The site on this target, the Rap1a immunity protein domain-containing protein of Massilia horti, poses a problem of mixed chemistry. Acidic and basic side chains lie beside exposed aromatic rings on helices and loops, so a binder must cover nonpolar surface without burying charges that have no partner.

Target sequence: MIFGLLVVVGGYAAGAGKTILFPPQLSSTDFVRQWRGAPGFPADWPPRVQGDKAYAEGYLAAVVDLTQGTKWCSPAQMEPGERDDRVIYAVEKSPTNTNAAKALLDQYVARFPCQ

Starting antibody Fv: VH: EVQLQQSGAELVKPGASVKLSCTASGFSITQDNMHWVKQRPEQGLEWIGRINVKKGDTKYDPKFQGKATITADTSSNTAYLQLSSLTSEDTAVYYCARGFPMEYWGQGTTLTVSS VL: DIVLTQSQKFMSTSVGDRVSVTCKASQNVGNFLAWYQQKPGQSPKALIYSASERHSGVPDRFTGSGSGTDFTLTISNVQSEDLAEYFCQQDLDITWTFGGGTKLEIK

Folding the sequences together gives this model.
């Protein structure tokens, strides 16, 4: 039995790979880069850049969905896009590269406390 | 690296229309809101409105509803402010600024409305 | 609209002094207040966002404080290049509004 457990992983080739197998760790610097995308229209971006943007959008949506109303509260006067832009700007200007979800949550809590 | 370059000074007659431009470099105007601000010595700074270029949606201060029209051309990375039915009250310096925060401002365009 | 009142239109100070520019909002804007500096003949320059956070490259002698309705921009160790007009701005409600400005003169 000693190592009878097999973990199914999405990666390959241990010697060369930088595969993040489980769970993926997205850095705050990489999140911002994926969120910003590239110049021009998204439809004209390379497919990988389009995919990165879609991933970043889903990532942010999950953080918001899990934490809004409990950890922080959205102000009624502010559109969600503007609220999120403030958070992403603050993460972008932070000197610390850390876990993206933690960095995002810390900024939502700091800027939009519940009353 | 981020720059907003505005069109040159305008001298126009009352009743005419004018279209001011603001060309961005170092970022795509599809990545942020673009704002327009009016400045007169007596009135200080007045927010006119903004365009969310990605959504194609605009917001205006009610005082400028019907006076100002904000548009954008993504192929030239340029935002526009059109002012209609010009009067002496429209004589001002007009600034464009990038989204939240308004960290990046154009150099301003002087509009003079004179008979 | 949210009205921002900067009660002093003009202030005079000396190099090395400490000066405070005040801004009062007609209703609670939380921490959604920014400060701008405008030197003669120039565009506004962002100093402070979210009431107390300095923009990159802004000297630490510029400090924003307050929340809700009462806000202060404090300039410690005033320098001659601080000659400017200072504006507060609320960015809570999308109909963004500015204070009337405070002109700082350096003796």
């Amino acid at each position: 039995m000693i190592f009878g457990l097999l973990v199914v992983v999405g990666g390959y080739a241990a010697g060369a790979g930088k595969t993040i197998l489980f769970p993926p760790q997205l850095s705050s610097t990489d999140f911002v880069r994926q969120w910003r995308g590239a110049p021009g229209f998204p439809a004209d971006w390379p497919p990988r850049v389009q995919g990165d943007k879609a991933y970043a959008e889903g990532y942010l949506a999950a953080v918001v969905d899990l934490t809004q109303g409990t950890k922080w509260c959205s102000p009624a006067q502010m559109e969600p896009g503007e609220r999120d832009d403030r958070v992403i700007y603050a993460v972008e200007k932070s000197p610390t590269n850390t876990n993206a979800a933690k960095a995002l949550l810390d900024q939502y809590v700091a800027r939009f406390p519940c009353q | 690296e981020v720059q907003l370059q505005q069109s040159g000074a305008e001298l126009v007659k009352p009743g005419a229309s004018v279209k001011l431009s603001c060309t961005a470099s170092g970022f795509s105007i599809t990545q942020d809101n673009m704002h327009w601000v009016k400045q007169r010595p007596e009135q200080g700074l007045e927010w006119i409105g903004r365009i969310n270029v990605k959504k194609g949606d605009t917001k205006y201060d009610p005082k400028f509803q019907g006076k100002a029209t904000i548009t954008a051309d993504t192929s030239s990375n340029t935002a526009y402010l059109q002012l209609s039915s010009l009067t002496s009250e429209d004589t001002a310096v007009y600034y464009c600024a990038r989204g939240f925060p308004m960290e990046y401002w154009g150099q301003g365009t002087t509009l003079t409305v004179s008979s | 609209d949210i009205v921002l009142t900067q009660s002093q239109k003009f202030m005079s100070t000396s190099v090395g002094d400490r000066v405070s520019v005040t801004c009062k909002a007609s209703q609670n804007v939380g921490n959604f207040l920014a400060w701008y500096q405008q030197k003669p003949g120039q565009s506004p320059k962002a100093l402070i966002y979210s009431a107390s956070e300095r923009h990159s490259g802004v000297p630490d002698r510029f400090t924003g404080s307050g929340s809700g309705t009462d806000f202060t921009l404090t300039i410690s160790n005033v320098q001659s290049e601080d000659l400017a007009e200072y504006f507060c701005q609320q960015d809570l409600d999308i109909t963004w509004t500015f204070g009337g400005g405070t002109k700082l003169e350096i003796k």

All structures here are predictions, and every verdict on binding is computed from their interfaces rather than measured. Numbering is sequential along each chain. Binder residues carry VH or VL, and unprefixed residues belong to the target. Each variant is built on and compared with the baseline, the best design so far.

## Variant 1: VH P101T/E103T

In CDR-H3, VH P101 rests against target Y89 and VH E103 hydrogen-bonds to it. With threonine at both positions, predicted affinity falls sharply. VH T101 still meets Y89, but VH T103 only grazes it, and the salt bridge from VH K59 to E79 disappears. The lost polar contacts or a less rigid loop could be responsible.

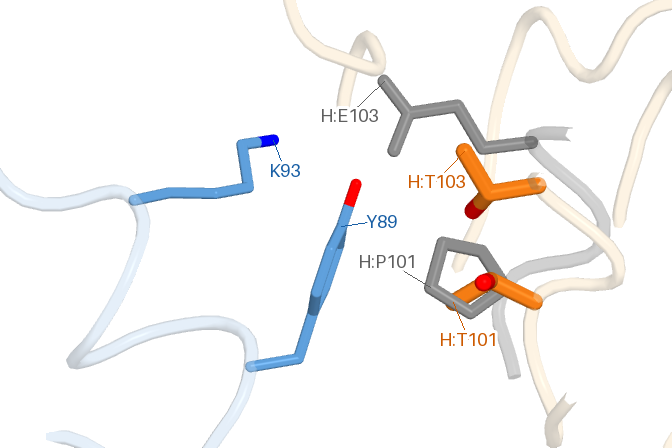
VH P101T/E103T beside Y89 and K93, with old side chains in gray, new ones in orange and target residues in blue. Here and below, any dashes link polar atoms that lie close in one sampled model; the discussion ignores those that don't recur across predictions.

## Variant 2: VH F100D, VL Y49F

VH F100 in CDR-H3 lies against R86, while framework residue VL Y49 contacts Y89. This variant is a far poorer predicted binder. It cannot be placed reliably on the target, so its contacts are unknown. Trading a ring for a carboxylate is the more drastic edit, though its effect is not isolated.

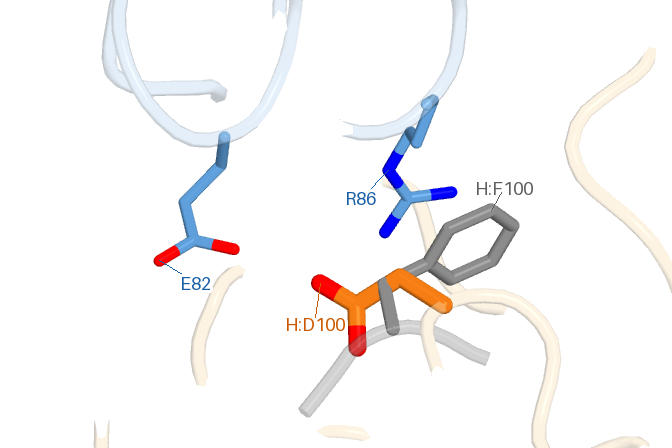
VH F100D near target E82 and R86.

## Variant 3: VH D32Y, VL L92F

VH D32 in CDR-H1 has no stable partner, and VL L92 in CDR-L3 touches Q77. The pair of edits is predicted to boost binding, and both enter the baseline. VH Y32 lies along R36 and hydrogen-bonds to it, while VL F92 keeps the Q77 contact. Reaching R36 plausibly helps, but either edit may contribute.

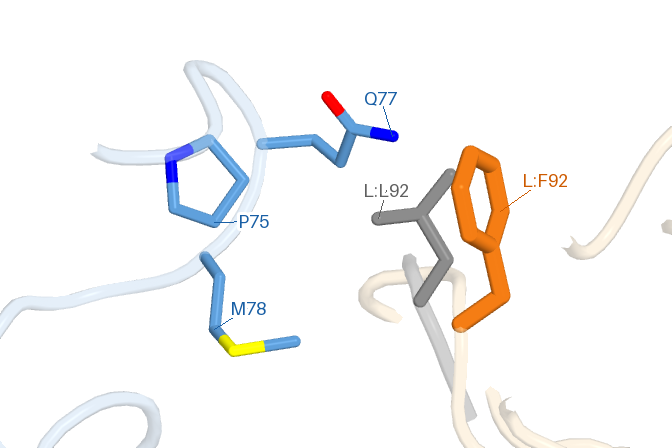
VL L92F with target P75, Q77 and M78.

## Variant 4: VH K55D/D57S

In CDR-H2, VH K55 makes no lasting contact and VH D57 sits near the similarly charged E79. The variant scores about level with the baseline, which stays. Neither new residue engages the target, and VH Y32 loses its hydrogen bond to R36. Any relief of repulsion seems small or offset.

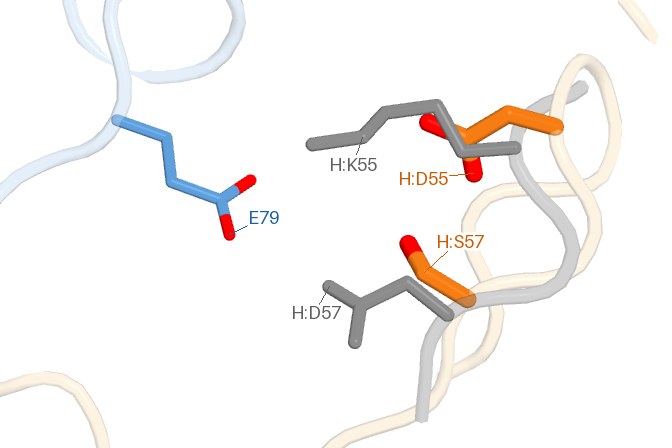
VH K55D/D57S and target E79.

## Variant 5: VH Q31G/P101A

VH Q31 in CDR-H1 hydrogen-bonds to target K53, and VH P101 leans on Y89. The edited design is expected to be a much weaker binder. No dependable complex emerges to explain why, although both edits could loosen their loops.

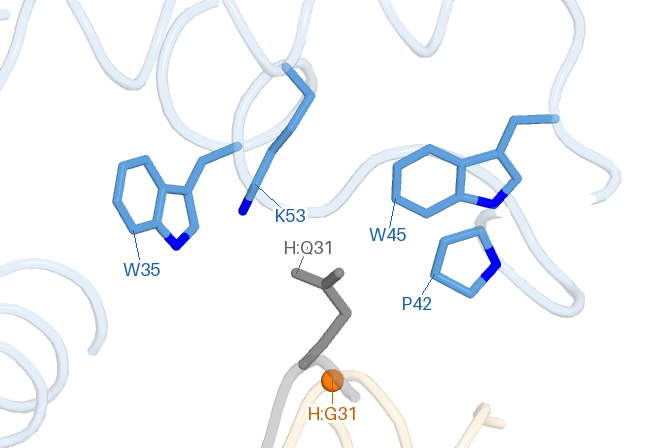
VH Q31G among target W35, P42, W45 and K53.

## Variant 6: VL F32G/Y49W

VL F32 in CDR-L1 contacts M78, R86 and F112, while VL Y49 meets Y89 and K93. Predicted affinity rises, and both edits carry forward. VL W49 covers A90 as well as Y89 and K93, whereas VL G32 has no stable partner. The VH Y32 hydrogen bond to R36 and the VL E53 salt bridge to R111 also lapse. The broader indole may outweigh these losses, or removing the phenyl ring may ease the fit.

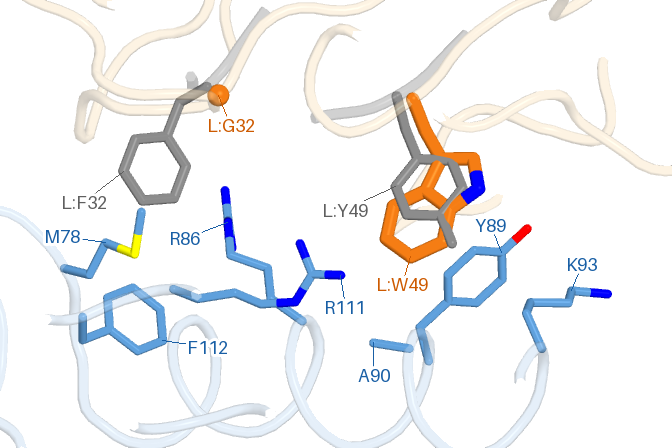
VL F32G/Y49W with target M78, R86, Y89, A90, K93, R111 and F112.

## Variant 7: VH Q31K, VL G30F

VH Q31 now rests on W45, and VL G30 in CDR-L1 has no steady contact. The result scores far below the baseline. Yet VH K31 touches P42 and W45 and hydrogen-bonds to the R36 backbone, while VL F30 brushes Q115. These contacts do not explain the drop.

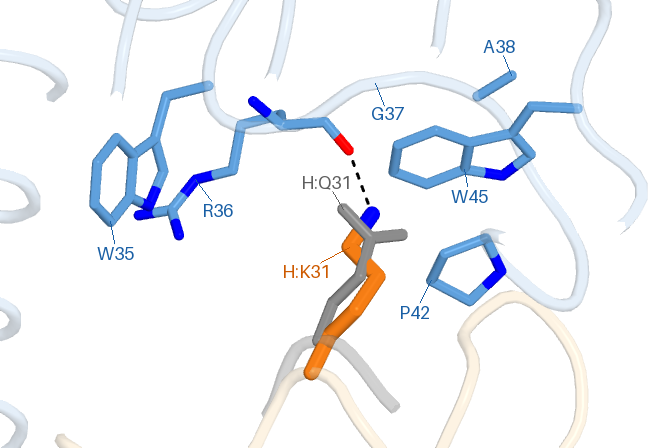
VH Q31K beside target R36, P42 and W45.

## Variant 8: VH S28N/Y32S

Both CDR-H1 residues make only light contact, VH S28 with G40 and P42, and VH Y32 with R36. Replacing them is predicted to diminish binding greatly. VH N28 gains a hydrogen bond to the G40 backbone, but VH S32 loses touch with the target. The tyrosine may matter more than its slight contact suggests, perhaps by supporting the loop.

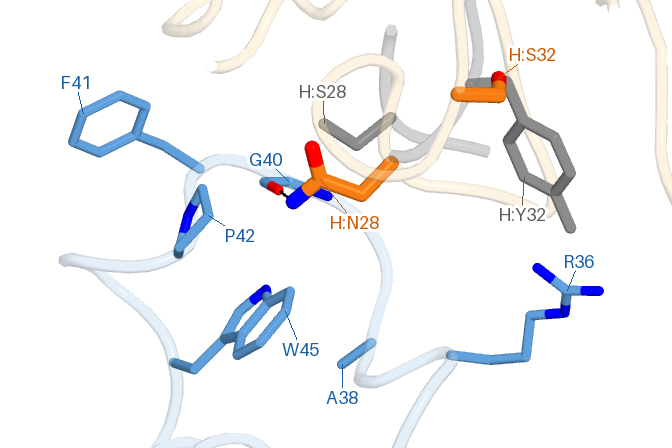
VH S28N/Y32S near target R36, G40 and P42.

## Variant 9: VH Q31R/P101N

These edits replace the VH Q31 side chain on W45 and the VH P101 ring on Y89. Predicted affinity falls steeply. VH R31 hydrogen-bonds to the R36 backbone and VH N101 to Y89, but the binder moves, breaking salt bridges from VH K54 to E57 and VH K55 to E79. The new bonds apparently cannot repay the rearrangement.

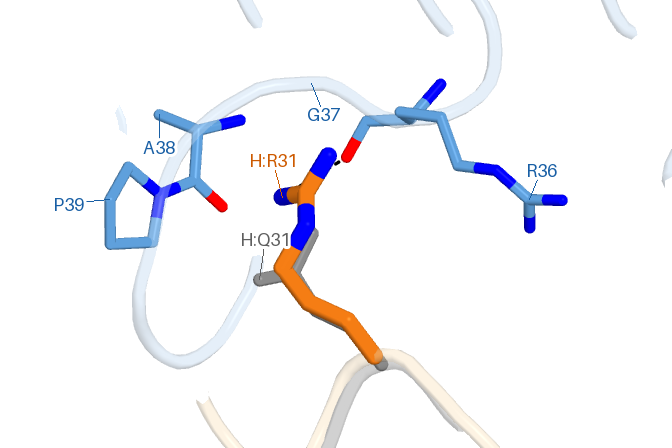
VH Q31R with target R36 through P39, the old binder overlaid on the new pose.

## Variant 10: VH P101A, VL F92V

VH P101 sits against Y89 and VL F92 against Q77. Shrinking both gives a far poorer predicted binder. VH A101 retains Y89, but VL V92 merely skims M78 and F112, and the binder shifts, losing the VH K54 salt bridge to E57. Touching Y89 seems insufficient, and proline may also set the loop's shape.

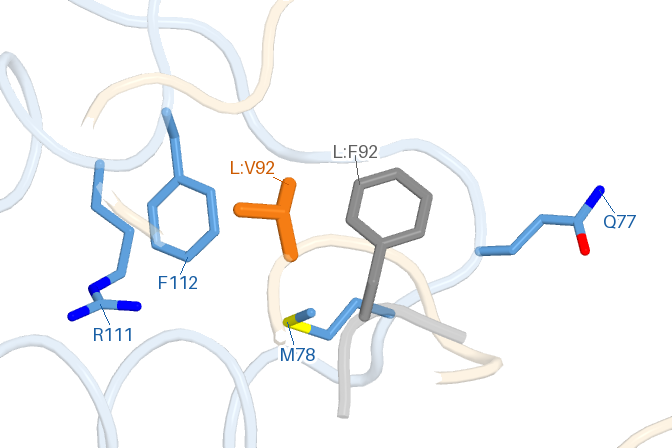
VL F92V among target Q77, M78, R111 and F112.

## Variant 11: VL F92V/I94V

Both CDR-L3 residues meet Q77, VL F92 firmly and VL I94 faintly. This variant is expected to be a weaker binder. VL V92 only grazes Q77, M78 and R86, VL V94 has no lasting contact, and VH K55 loses its salt bridge to E79. Valine is probably too short to cover Q77 well.

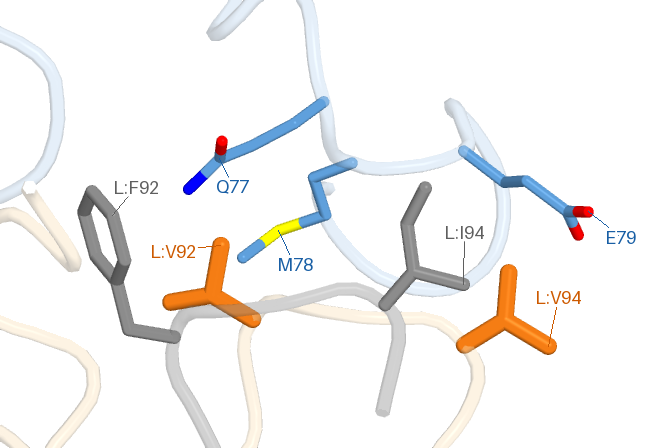
VL F92V/I94V beside target Q77, M78 and E79.

## Variant 12: VH F100A, VL W49Y

VH F100 spans D85, R86 and Y89, and VL W49 continues along that helix over Y89, A90 and K93. With smaller side chains, the design scores far below the baseline. VH A100 hardly reaches Y89, and VL Y49 keeps only K93. The binder repositions, and the VL D91 salt bridge switches from R86 to R111. The two rings likely help seat the antibody on the helix.

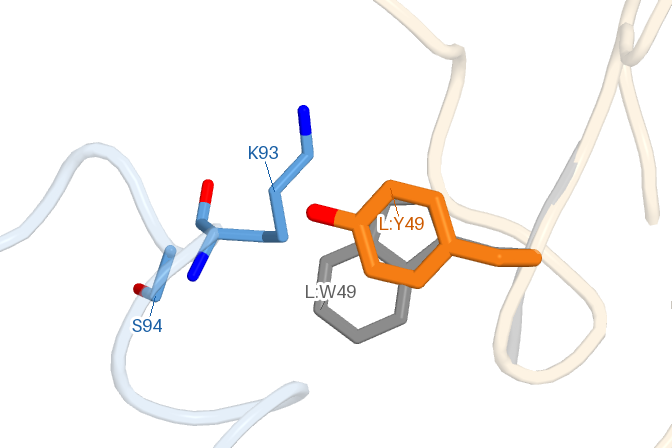
VL W49Y near target K93 and S94, the old binder superimposed on the new pose.

## Variant 13: VH F100N, VL D93E

VH F100 covers D85, R86 and Y89, while VL D93 in CDR-L3 brushes Q77. The edits are predicted to diminish binding severely. In an altered pose, VL E93 makes a backbone hydrogen bond with R86, but VH N100 retains only a glancing contact with Y89. Lost aromatic packing is again the likely cost.

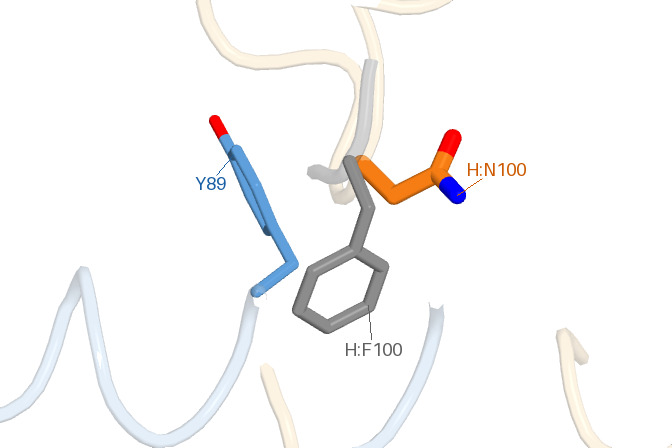
VH F100N and target Y89, the old binder overlaid on the new pose.

## Variant 14: VH K54R, VL F92L

VH K54 in CDR-H2 forms a salt bridge with E57, and VL F92, which here reverts to leucine, contacts Q77. This is a better predicted binder and becomes the baseline. VH R54 gives up E57 to lie against P42 and W45 and hydrogen-bond to the backbone of A38 and G40. VL L92 touches P75 and Q77. As the binder resettles, VH S28 and VH T30 gain contacts with P39 and G40 respectively, while VH R50 and VH K55 lose their salt bridges to E79. Arginine's flat, donor-rich tip plausibly suits this target loop, though leucine may share the credit.

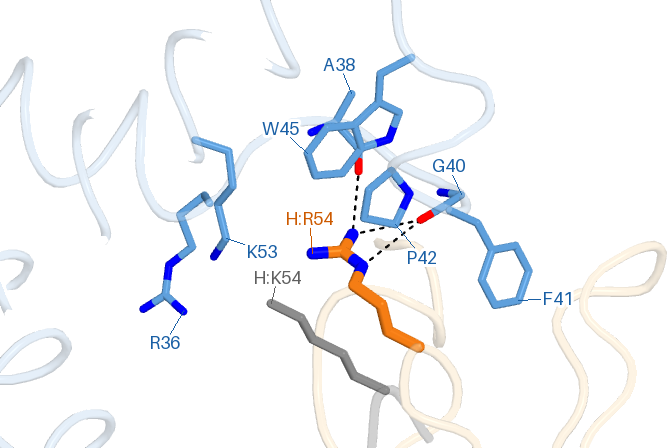
VH K54R with target A38, G40, P42 and W45.

## Variant 15: VH Q31I/Y32D

VH Q31 now lies on P39, and VH Y32 lightly touches R36. Predicted affinity falls a long way. VH I31 only skims P39, VH D32 finds no stable partner, and VL S50 and VL E53 lose contacts with R111. Disturbing CDR-H1 may therefore affect the fit across both chains.

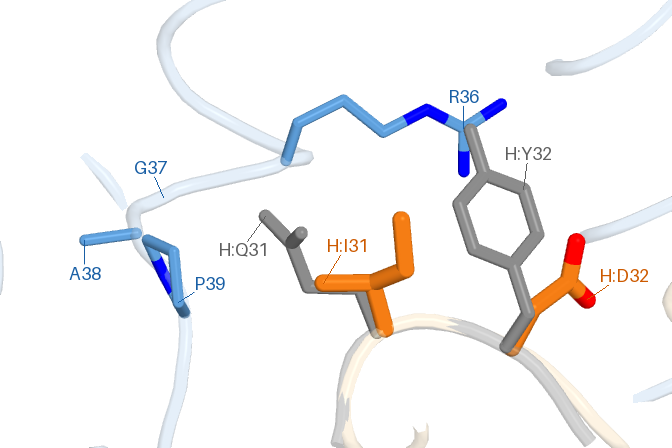
VH Q31I/Y32D beside target R36 through P39.

## What the predictions favor

The best design is variant 14, which carries VH D32Y/K54R and VL F32G/Y49W and is a far better predicted binder than the start.

Final sequence: VH: EVQLQQSGAELVKPGASVKLSCTASGFSITQYNMHWVKQRPEQGLEWIGRINVRKGDTKYDPKFQGKATITADTSSNTAYLQLSSLTSEDTAVYYCARGFPMEYWGQGTTLTVSS VL: DIVLTQSQKFMSTSVGDRVSVTCKASQNVGNGLAWYQQKPGQSPKALIWSASERHSGVPDRFTGSGSGTDFTLTISNVQSEDLAEYFCQQDLDITWTFGGGTKLEIK

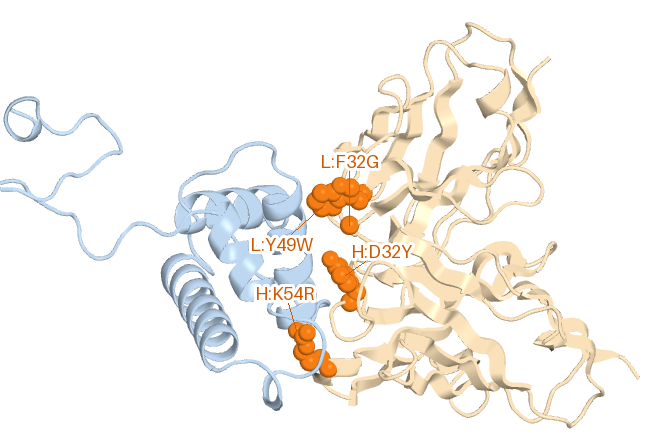
The whole final complex, with the target pale blue, the binder pale orange and side chains that differ from the start as orange spheres.

The predictions favor ring-shaped side chains over the target helix bearing R86 and Y89, supplied by VH F100, VH P101 and VL W49. Polar partners surround them: VH E103 and VL H55 hydrogen-bond to Y89, and salt bridges join VL D91 to R86, VL E53 to R111 and VH K59 to E79.

At the target loop from A38 to W45, they favor packing combined with hydrogen bonds to the backbone, as VH R54 and VH T30 provide, with VH Q31 and VH Y32 retained nearby. Against Q77, VL position 92 accommodates leucine or phenylalanine.

They disfavor small or polar residues at VH 100, replacement of VH P101 or VH Q31, and valine at VL 92. Because the edits come in pairs, each preference is an inference. An added hydrogen bond is by itself a poor guide, since several variants gain one while predicted affinity falls sharply.